# Tuning an antibody Fv against a bacterial DM2 domain-containing protein

The starting design is an antibody Fv that sits on a loop-rich face of a bacterial DM2 domain-containing protein. All structures and binding outcomes here are computed predictions, and none comes from an experiment.

Target sequence: MHAPVQPSTELGAVVGNDKLPRSQVISKVWDYIKSNNLQNPENKREIMADDKLKKVFGKDKVTMFEMNKHISAHVKS

Starting design: VH: QVQLVQSGAEVKKPGASVKVSCKAFGYNFLDHLMHWVRQAPGQGLEWVGWINPRNNITRYAQKFQGRVTMTRDTSISTAYMELSRLRSDDTAVYYCARLGFDIDSPLGGYWGQGTMVTVSS VL: DIQMTQSPSSVSASVGDRVTIACQASQSIDDYLNWYQQRPGKAPQLLIYKTSNLLSGVPSRFSGSGSGTDFTLTINSLQPEDFATYYCQQSEGFTYTFGGGTKLEIK

Numbering runs sequentially along each chain. Antibody residues carry a VH or VL label, and unlabelled residues belong to the target.

The target's Glu42 takes hydrogen bonds from VH His35 and VL Tyr96, while VH Leu33 rests against it and Pro41. In CDR-H2, VH Trp50 meets Met48, and VH Asn55 bonds to the backbone of Asn36 and Asn37. VL Asp30 forms a salt bridge with Arg45, VL Tyr32 hydrogen-bonds to Asn43 and Arg45, and VL Phe94 lies against Asp60 and Lys61.

Each mutant is built on the running best and compared with it. Only improvements are carried forward.

## VH p.Phe101Ser

VH p.Phe101Ser leaves predicted binding about the same. Both ring and hydroxyl only graze Glu42, suggesting that this CDR-H3 side chain contributes little. The starting design remains the running best.

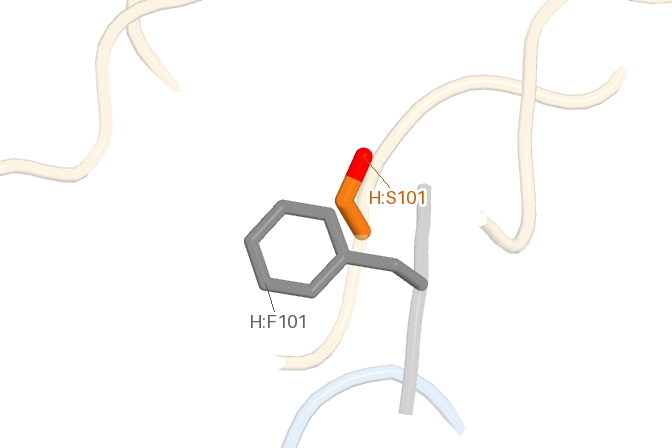
VH p.Phe101Ser, with the old side chain gray and the new one orange; target residues, blue in close-ups, are too distant to appear here. Each close-up shows one of several predicted models, with close polar atoms joined by dashes; the discussion ignores those that don't recur across predictions.

## VH p.Ile57Met + VH p.Ile103Asp

With VH p.Ile57Met + VH p.Ile103Asp, predicted affinity increases. The CDR-H2 methionine lies against Met48, whereas isoleucine met Asp50. In CDR-H3, aspartate gives a previously idle position a salt bridge to Arg45. Meanwhile VL Asp30 loses its bridge to that arginine, and VL Glu92 gains one to Lys61. Either mutation could be responsible, and both are kept.

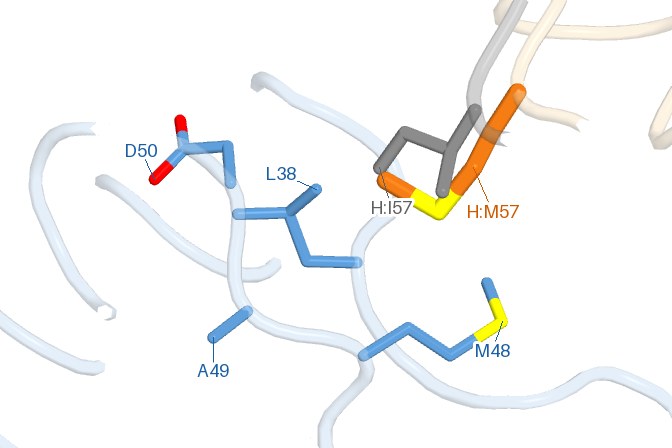
VH p.Ile57Met beside target Leu38, Met48, Ala49 and Asp50.

## VH p.Asn52Tyr

Predicted binding is much stronger with VH p.Asn52Tyr. Asparagine only brushes Asn37, Pro41 and Met48, while tyrosine settles against them all. Its ring probably fills spare room beside CDR-H2, offering a broad face to the nonpolar proline and methionine. This mutant becomes the running best.

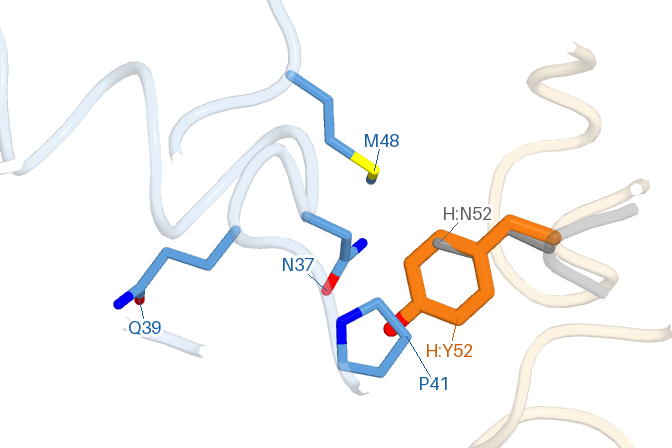
VH p.Asn52Tyr among target Asn37, Gln39, Pro41 and Met48.

## VH p.Arg59Tyr + VL p.Phe94Trp

Combining VH p.Arg59Tyr + VL p.Phe94Trp sharply decreases predicted affinity. Arginine forms a salt bridge with Asp60 and a hydrogen bond to the Ala49 backbone, and tyrosine keeps neither. Tryptophan adds hydrogen bonds to Glu46 but gives up phenylalanine's packing against Asn40 and Ile47. This mutant alone cannot apportion the loss, and both mutations are dropped.

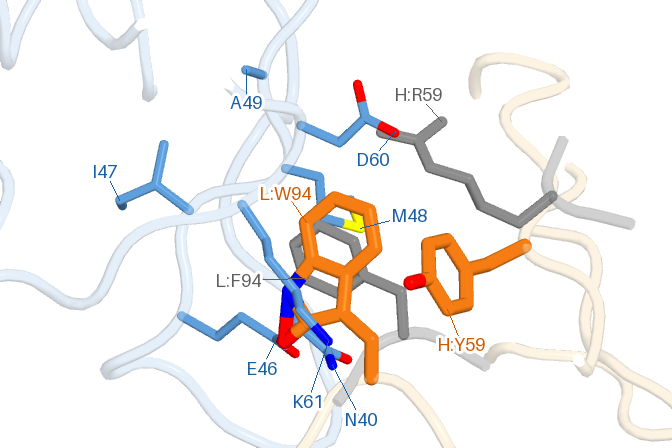
VH p.Arg59Tyr + VL p.Phe94Trp with target Asn40, Glu46 to Ala49, Asp60 and Lys61.

## VH p.Asn55Ala

VH p.Asn55Ala makes predicted binding weaker. The asparagine amide hydrogen-bonds to the backbone of Asn36 and Asn37, at the end of a helix, whereas alanine scarcely reaches Asn37. New salt bridges from VL Asp30 and VL Glu92 to Arg45 apparently fail to compensate, so asparagine stays.

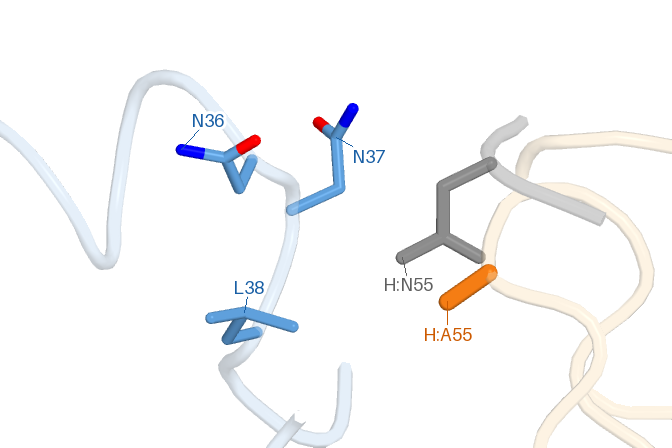
VH p.Asn55Ala next to target Asn36, Asn37 and Leu38.

## VH p.Asp103Glu

Predicted affinity holds steady with VH p.Asp103Glu. In the running best, the aspartate now only skims Arg45, and the longer glutamate does likewise. Extra reach seems to offer nothing, and aspartate is retained.

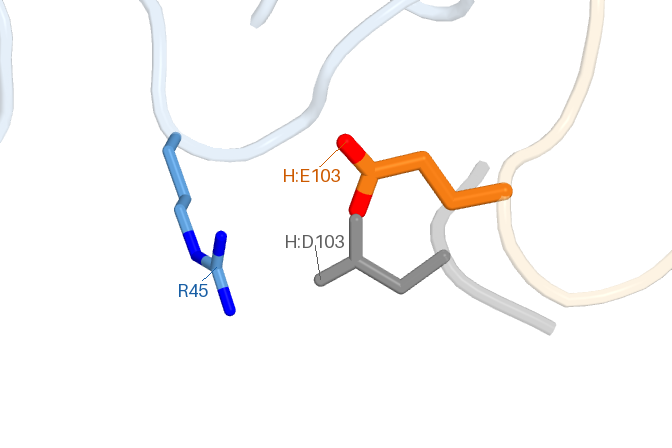
VH p.Asp103Glu near target Arg45.

## VH p.Leu99Val

VH p.Leu99Val makes no real difference to predicted binding. Either side chain has only glancing contact with Glu42. VL Tyr32 loses its hydrogen bonds to Asn43 and Arg45, hinting that these are dispensable. Leucine stays.

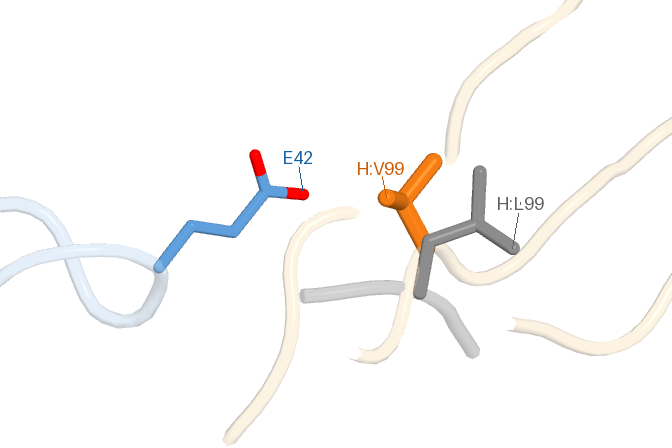
VH p.Leu99Val near target Glu42.

## VH p.Leu33Asn + VH p.Trp50Leu

Predicted affinity decreases with VH p.Leu33Asn + VH p.Trp50Leu. Asparagine preserves the packing against Pro41 and Glu42 and adds hydrogen bonds to Asn40 and Glu42. The leucine replacing tryptophan, however, no longer holds Met48. VH Tyr52 also loses Met48, and VH Arg59 its salt bridge to Asp60. Uncovering the methionine is a plausible cost, though neither mutation is tested alone. Neither is kept.

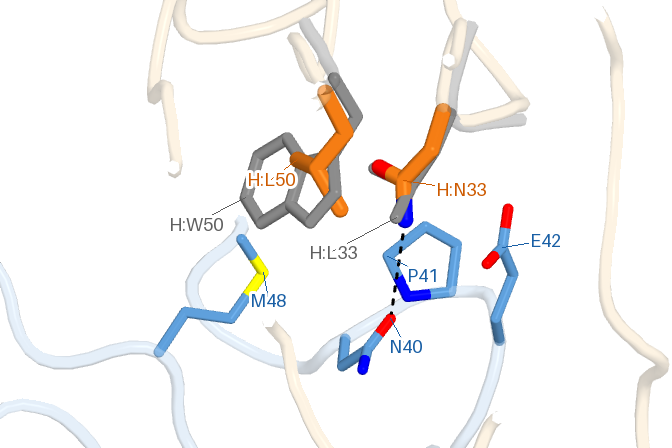
VH p.Leu33Asn + VH p.Trp50Leu with target Asn40, Pro41, Glu42 and Met48.

## VL p.Gly93Ala

VL p.Gly93Ala gives stronger predicted binding. Glycine lightly touches Glu46 and Lys61, and alanine has no lasting target contact, so direct contacts do not explain the gain. Alanine may stiffen CDR-L3, and the neighbouring VL Glu92 no longer sits near the like-charged Glu46, though that relief brings no benefit in earlier mutants. The mutation joins the running best.

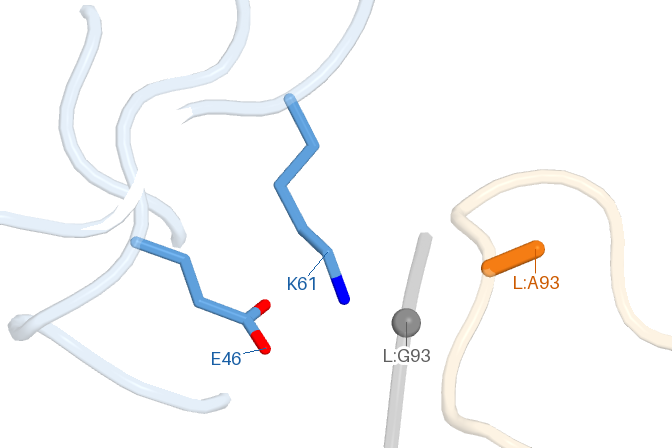
VL p.Gly93Ala beside target Glu46 and Lys61.

## VL p.Glu92Lys

Predicted binding is essentially unchanged by VL p.Glu92Lys. Reversing the charge removes the salt bridge to Lys61, but the hydrogen bond from the antibody backbone to that residue survives. The bridge appears to add little, as is common where water competes for charges. Glutamate remains.

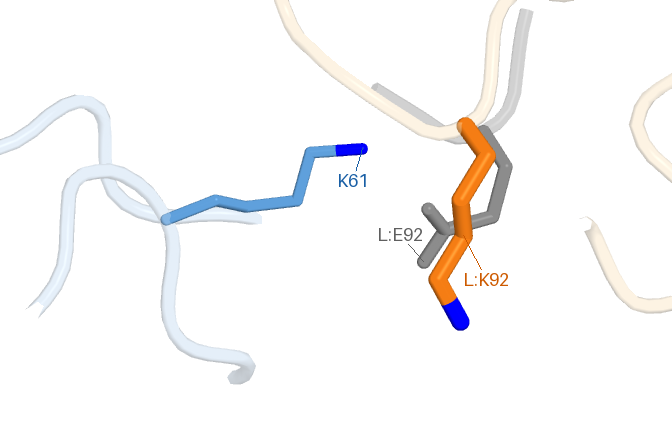
VL p.Glu92Lys beside target Lys61.

## VH p.Tyr52Trp

With VH p.Tyr52Trp, predicted binding is far weaker. Tryptophan meets Pro41 and Met48, as tyrosine does in the running best, and also reaches Asn37. Yet VH Met57 loses contact with Asp50, and VL Phe94 with Ile47. The bulkier ring may disturb the fit of the wider interface. Tyrosine stays.

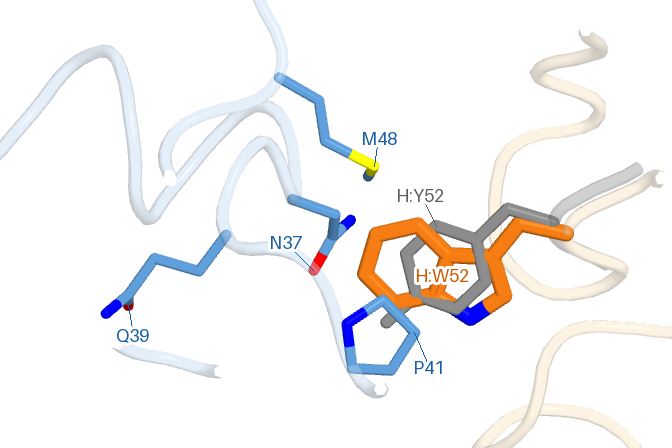
VH p.Tyr52Trp among target Asn37, Gln39, Pro41 and Met48.

## VH p.Arg54Thr + VH p.Arg59Tyr

VH p.Arg54Thr + VH p.Arg59Tyr brings a large decrease in predicted affinity. Threonine maintains the contact with Asn37. Tyrosine hydrogen-bonds to Asp60 and removes a positive charge near Lys54, but sacrifices the Asp60 salt bridge and the bond to the Ala49 backbone. Those losses are the likelier cause, although the pairing prevents a firm assignment. Both mutations are discarded.

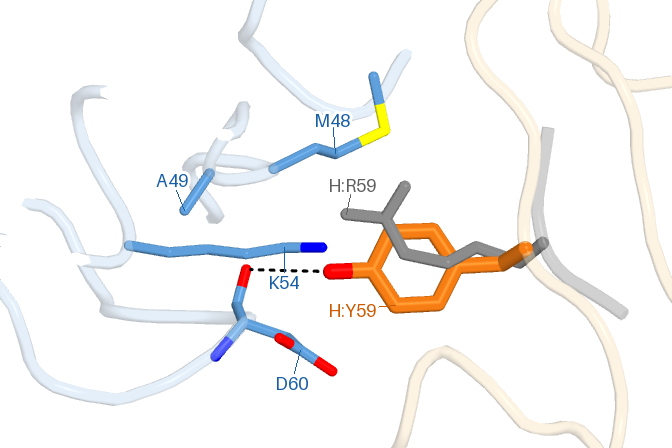
VH p.Arg59Tyr with target Met48, Ala49, Lys54 and Asp60.

## VH p.Leu107Tyr

Predicted affinity stays level with VH p.Leu107Tyr. Neither residue makes sustained contact with the target from this part of CDR-H3, and the running best is unchanged.

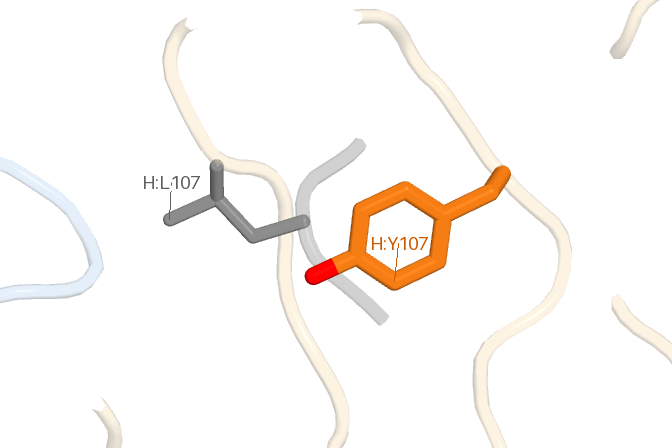
VH p.Leu107Tyr, with the old binder overlaid on the new pose.

## VL p.Phe94Trp

On its own, VL p.Phe94Trp makes predicted binding much weaker. Tryptophan retains phenylalanine's contacts with Asn40, Glu46, Met48, Asp60 and Lys61 but loses Ile47. It may be too large to seat properly, which could also account for the earlier double mutant containing it. It is set aside.

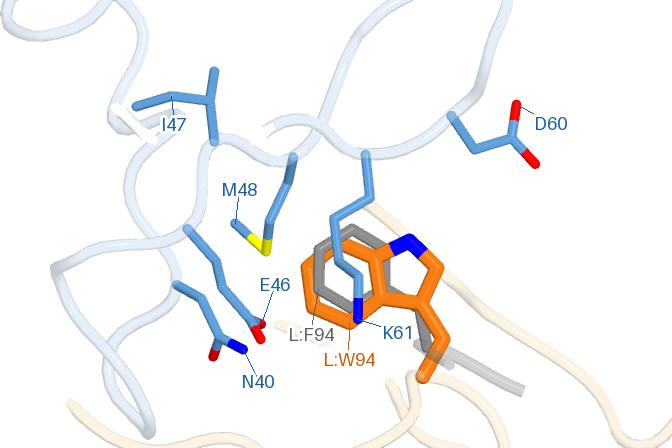
VL p.Phe94Trp against target Asn40, Glu46, Ile47, Met48, Asp60 and Lys61.

## VL p.Phe94Leu

Predicted affinity increases with VL p.Phe94Leu. Leucine keeps Met48, Asp60 and Lys61 while letting go of Asn40, Glu46 and Ile47. Leucine thus beats phenylalanine, which beats tryptophan, suggesting that a comfortable fit matters more here than broad contact. This mutant becomes the running best.

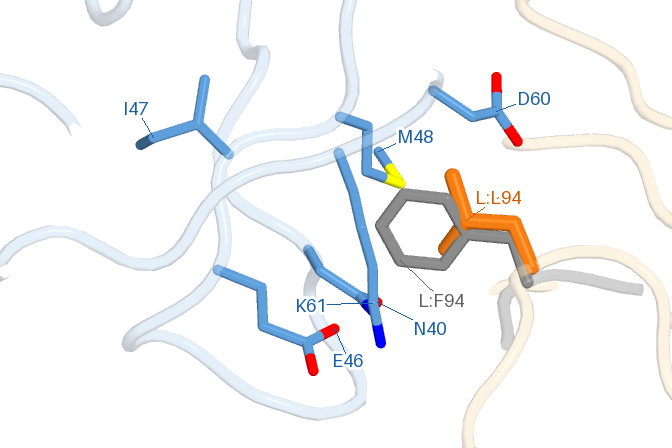
VL p.Phe94Leu against target Asn40, Glu46, Ile47, Met48, Asp60 and Lys61.

## VH p.His32Tyr

VH p.His32Tyr has little effect on predicted binding. This CDR-H1 position has no stable hold on the target with either ring, and histidine is retained.

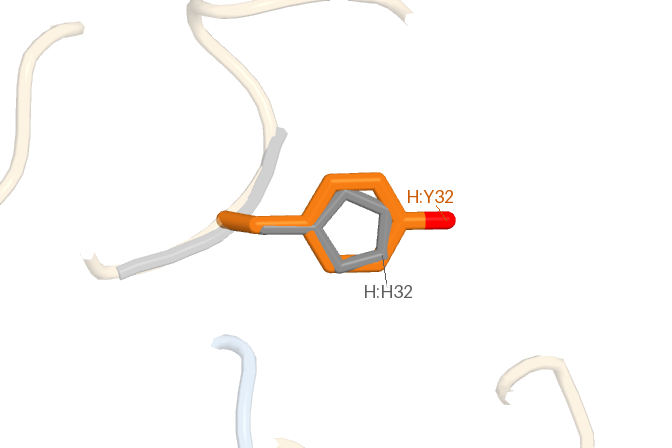
VH p.His32Tyr, with no target residue near enough to draw.

## VH p.Leu99Phe

With VH p.Leu99Phe, predicted affinity is about the same. Phenylalanine, like leucine and valine, merely grazes Glu42, so the position seems tolerant of different hydrophobic sizes. Leucine again stays.

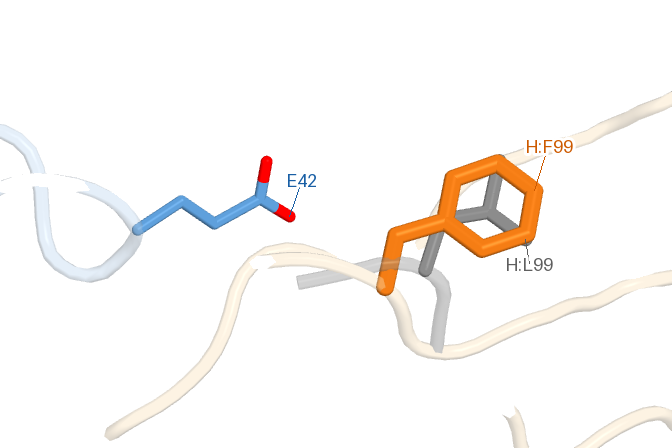
VH p.Leu99Phe near target Glu42.

## VH p.His32Tyr + VH p.Phe101Asp

Predicted binding hardly moves with VH p.His32Tyr + VH p.Phe101Asp. The tyrosine again finds no steady partner. Aspartate brushes Pro41 as well as the Glu42 that phenylalanine skims, perhaps too lightly for its charge to matter. Neither mutation is adopted.

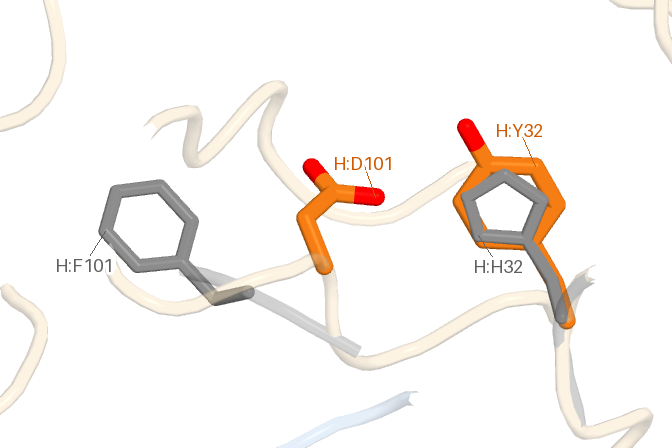
VH p.His32Tyr + VH p.Phe101Asp, with no target residue near enough to draw.

## The final design and what this target wants

The overall best carries VH p.Asn52Tyr + VH p.Ile57Met + VH p.Ile103Asp + VL p.Gly93Ala + VL p.Phe94Leu. Its predicted binding is far stronger than the starting design's, and its interface is modelled with confidence.

Final design: VH: QVQLVQSGAEVKKPGASVKVSCKAFGYNFLDHLMHWVRQAPGQGLEWVGWIYPRNNMTRYAQKFQGRVTMTRDTSISTAYMELSRLRSDDTAVYYCARLGFDDDSPLGGYWGQGTMVTVSS VL: DIQMTQSPSSVSASVGDRVTIACQASQSIDDYLNWYQQRPGKAPQLLIYKTSNLLSGVPSRFSGSGSGTDFTLTINSLQPEDFATYYCQQSEALTYTFGGGTKLEIK

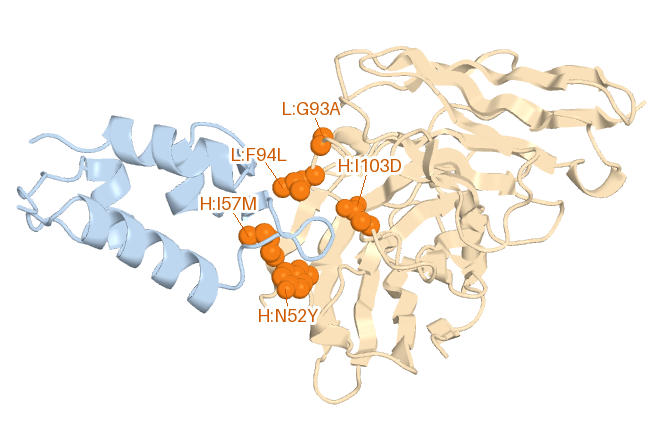
The final complex, with the target pale blue, the binder pale orange and side chains that differ from the start as orange spheres.

The predictions favor well-fitted hydrophobic cover over Met48, supplied by VH Trp50, VH Tyr52, VH Met57 and VL Leu94. Size appears decisive: of the residues tried, tyrosine does best at VH position 52 and leucine at VL position 94. Alanine is also preferred to glycine at VL position 93.

Around that patch, they favor keeping polar anchors: the VH Asn55 amide on the backbone of Asn36 and Asn37, and probably the positive VH Arg59 at Ala49 and Asp60. VH His35 and VL Tyr96 still hydrogen-bond to Glu42, though no mutant tests them. VH positions 32, 99, 101 and 107 and VL position 92 tolerate the changes tried, and either acid serves at VH position 103.

The predictions argue against tryptophan at VH position 52 or VL position 94, against removing the VH Asn55 amide and, less certainly, against shrinking VH Trp50 or replacing VH Arg59 with tyrosine.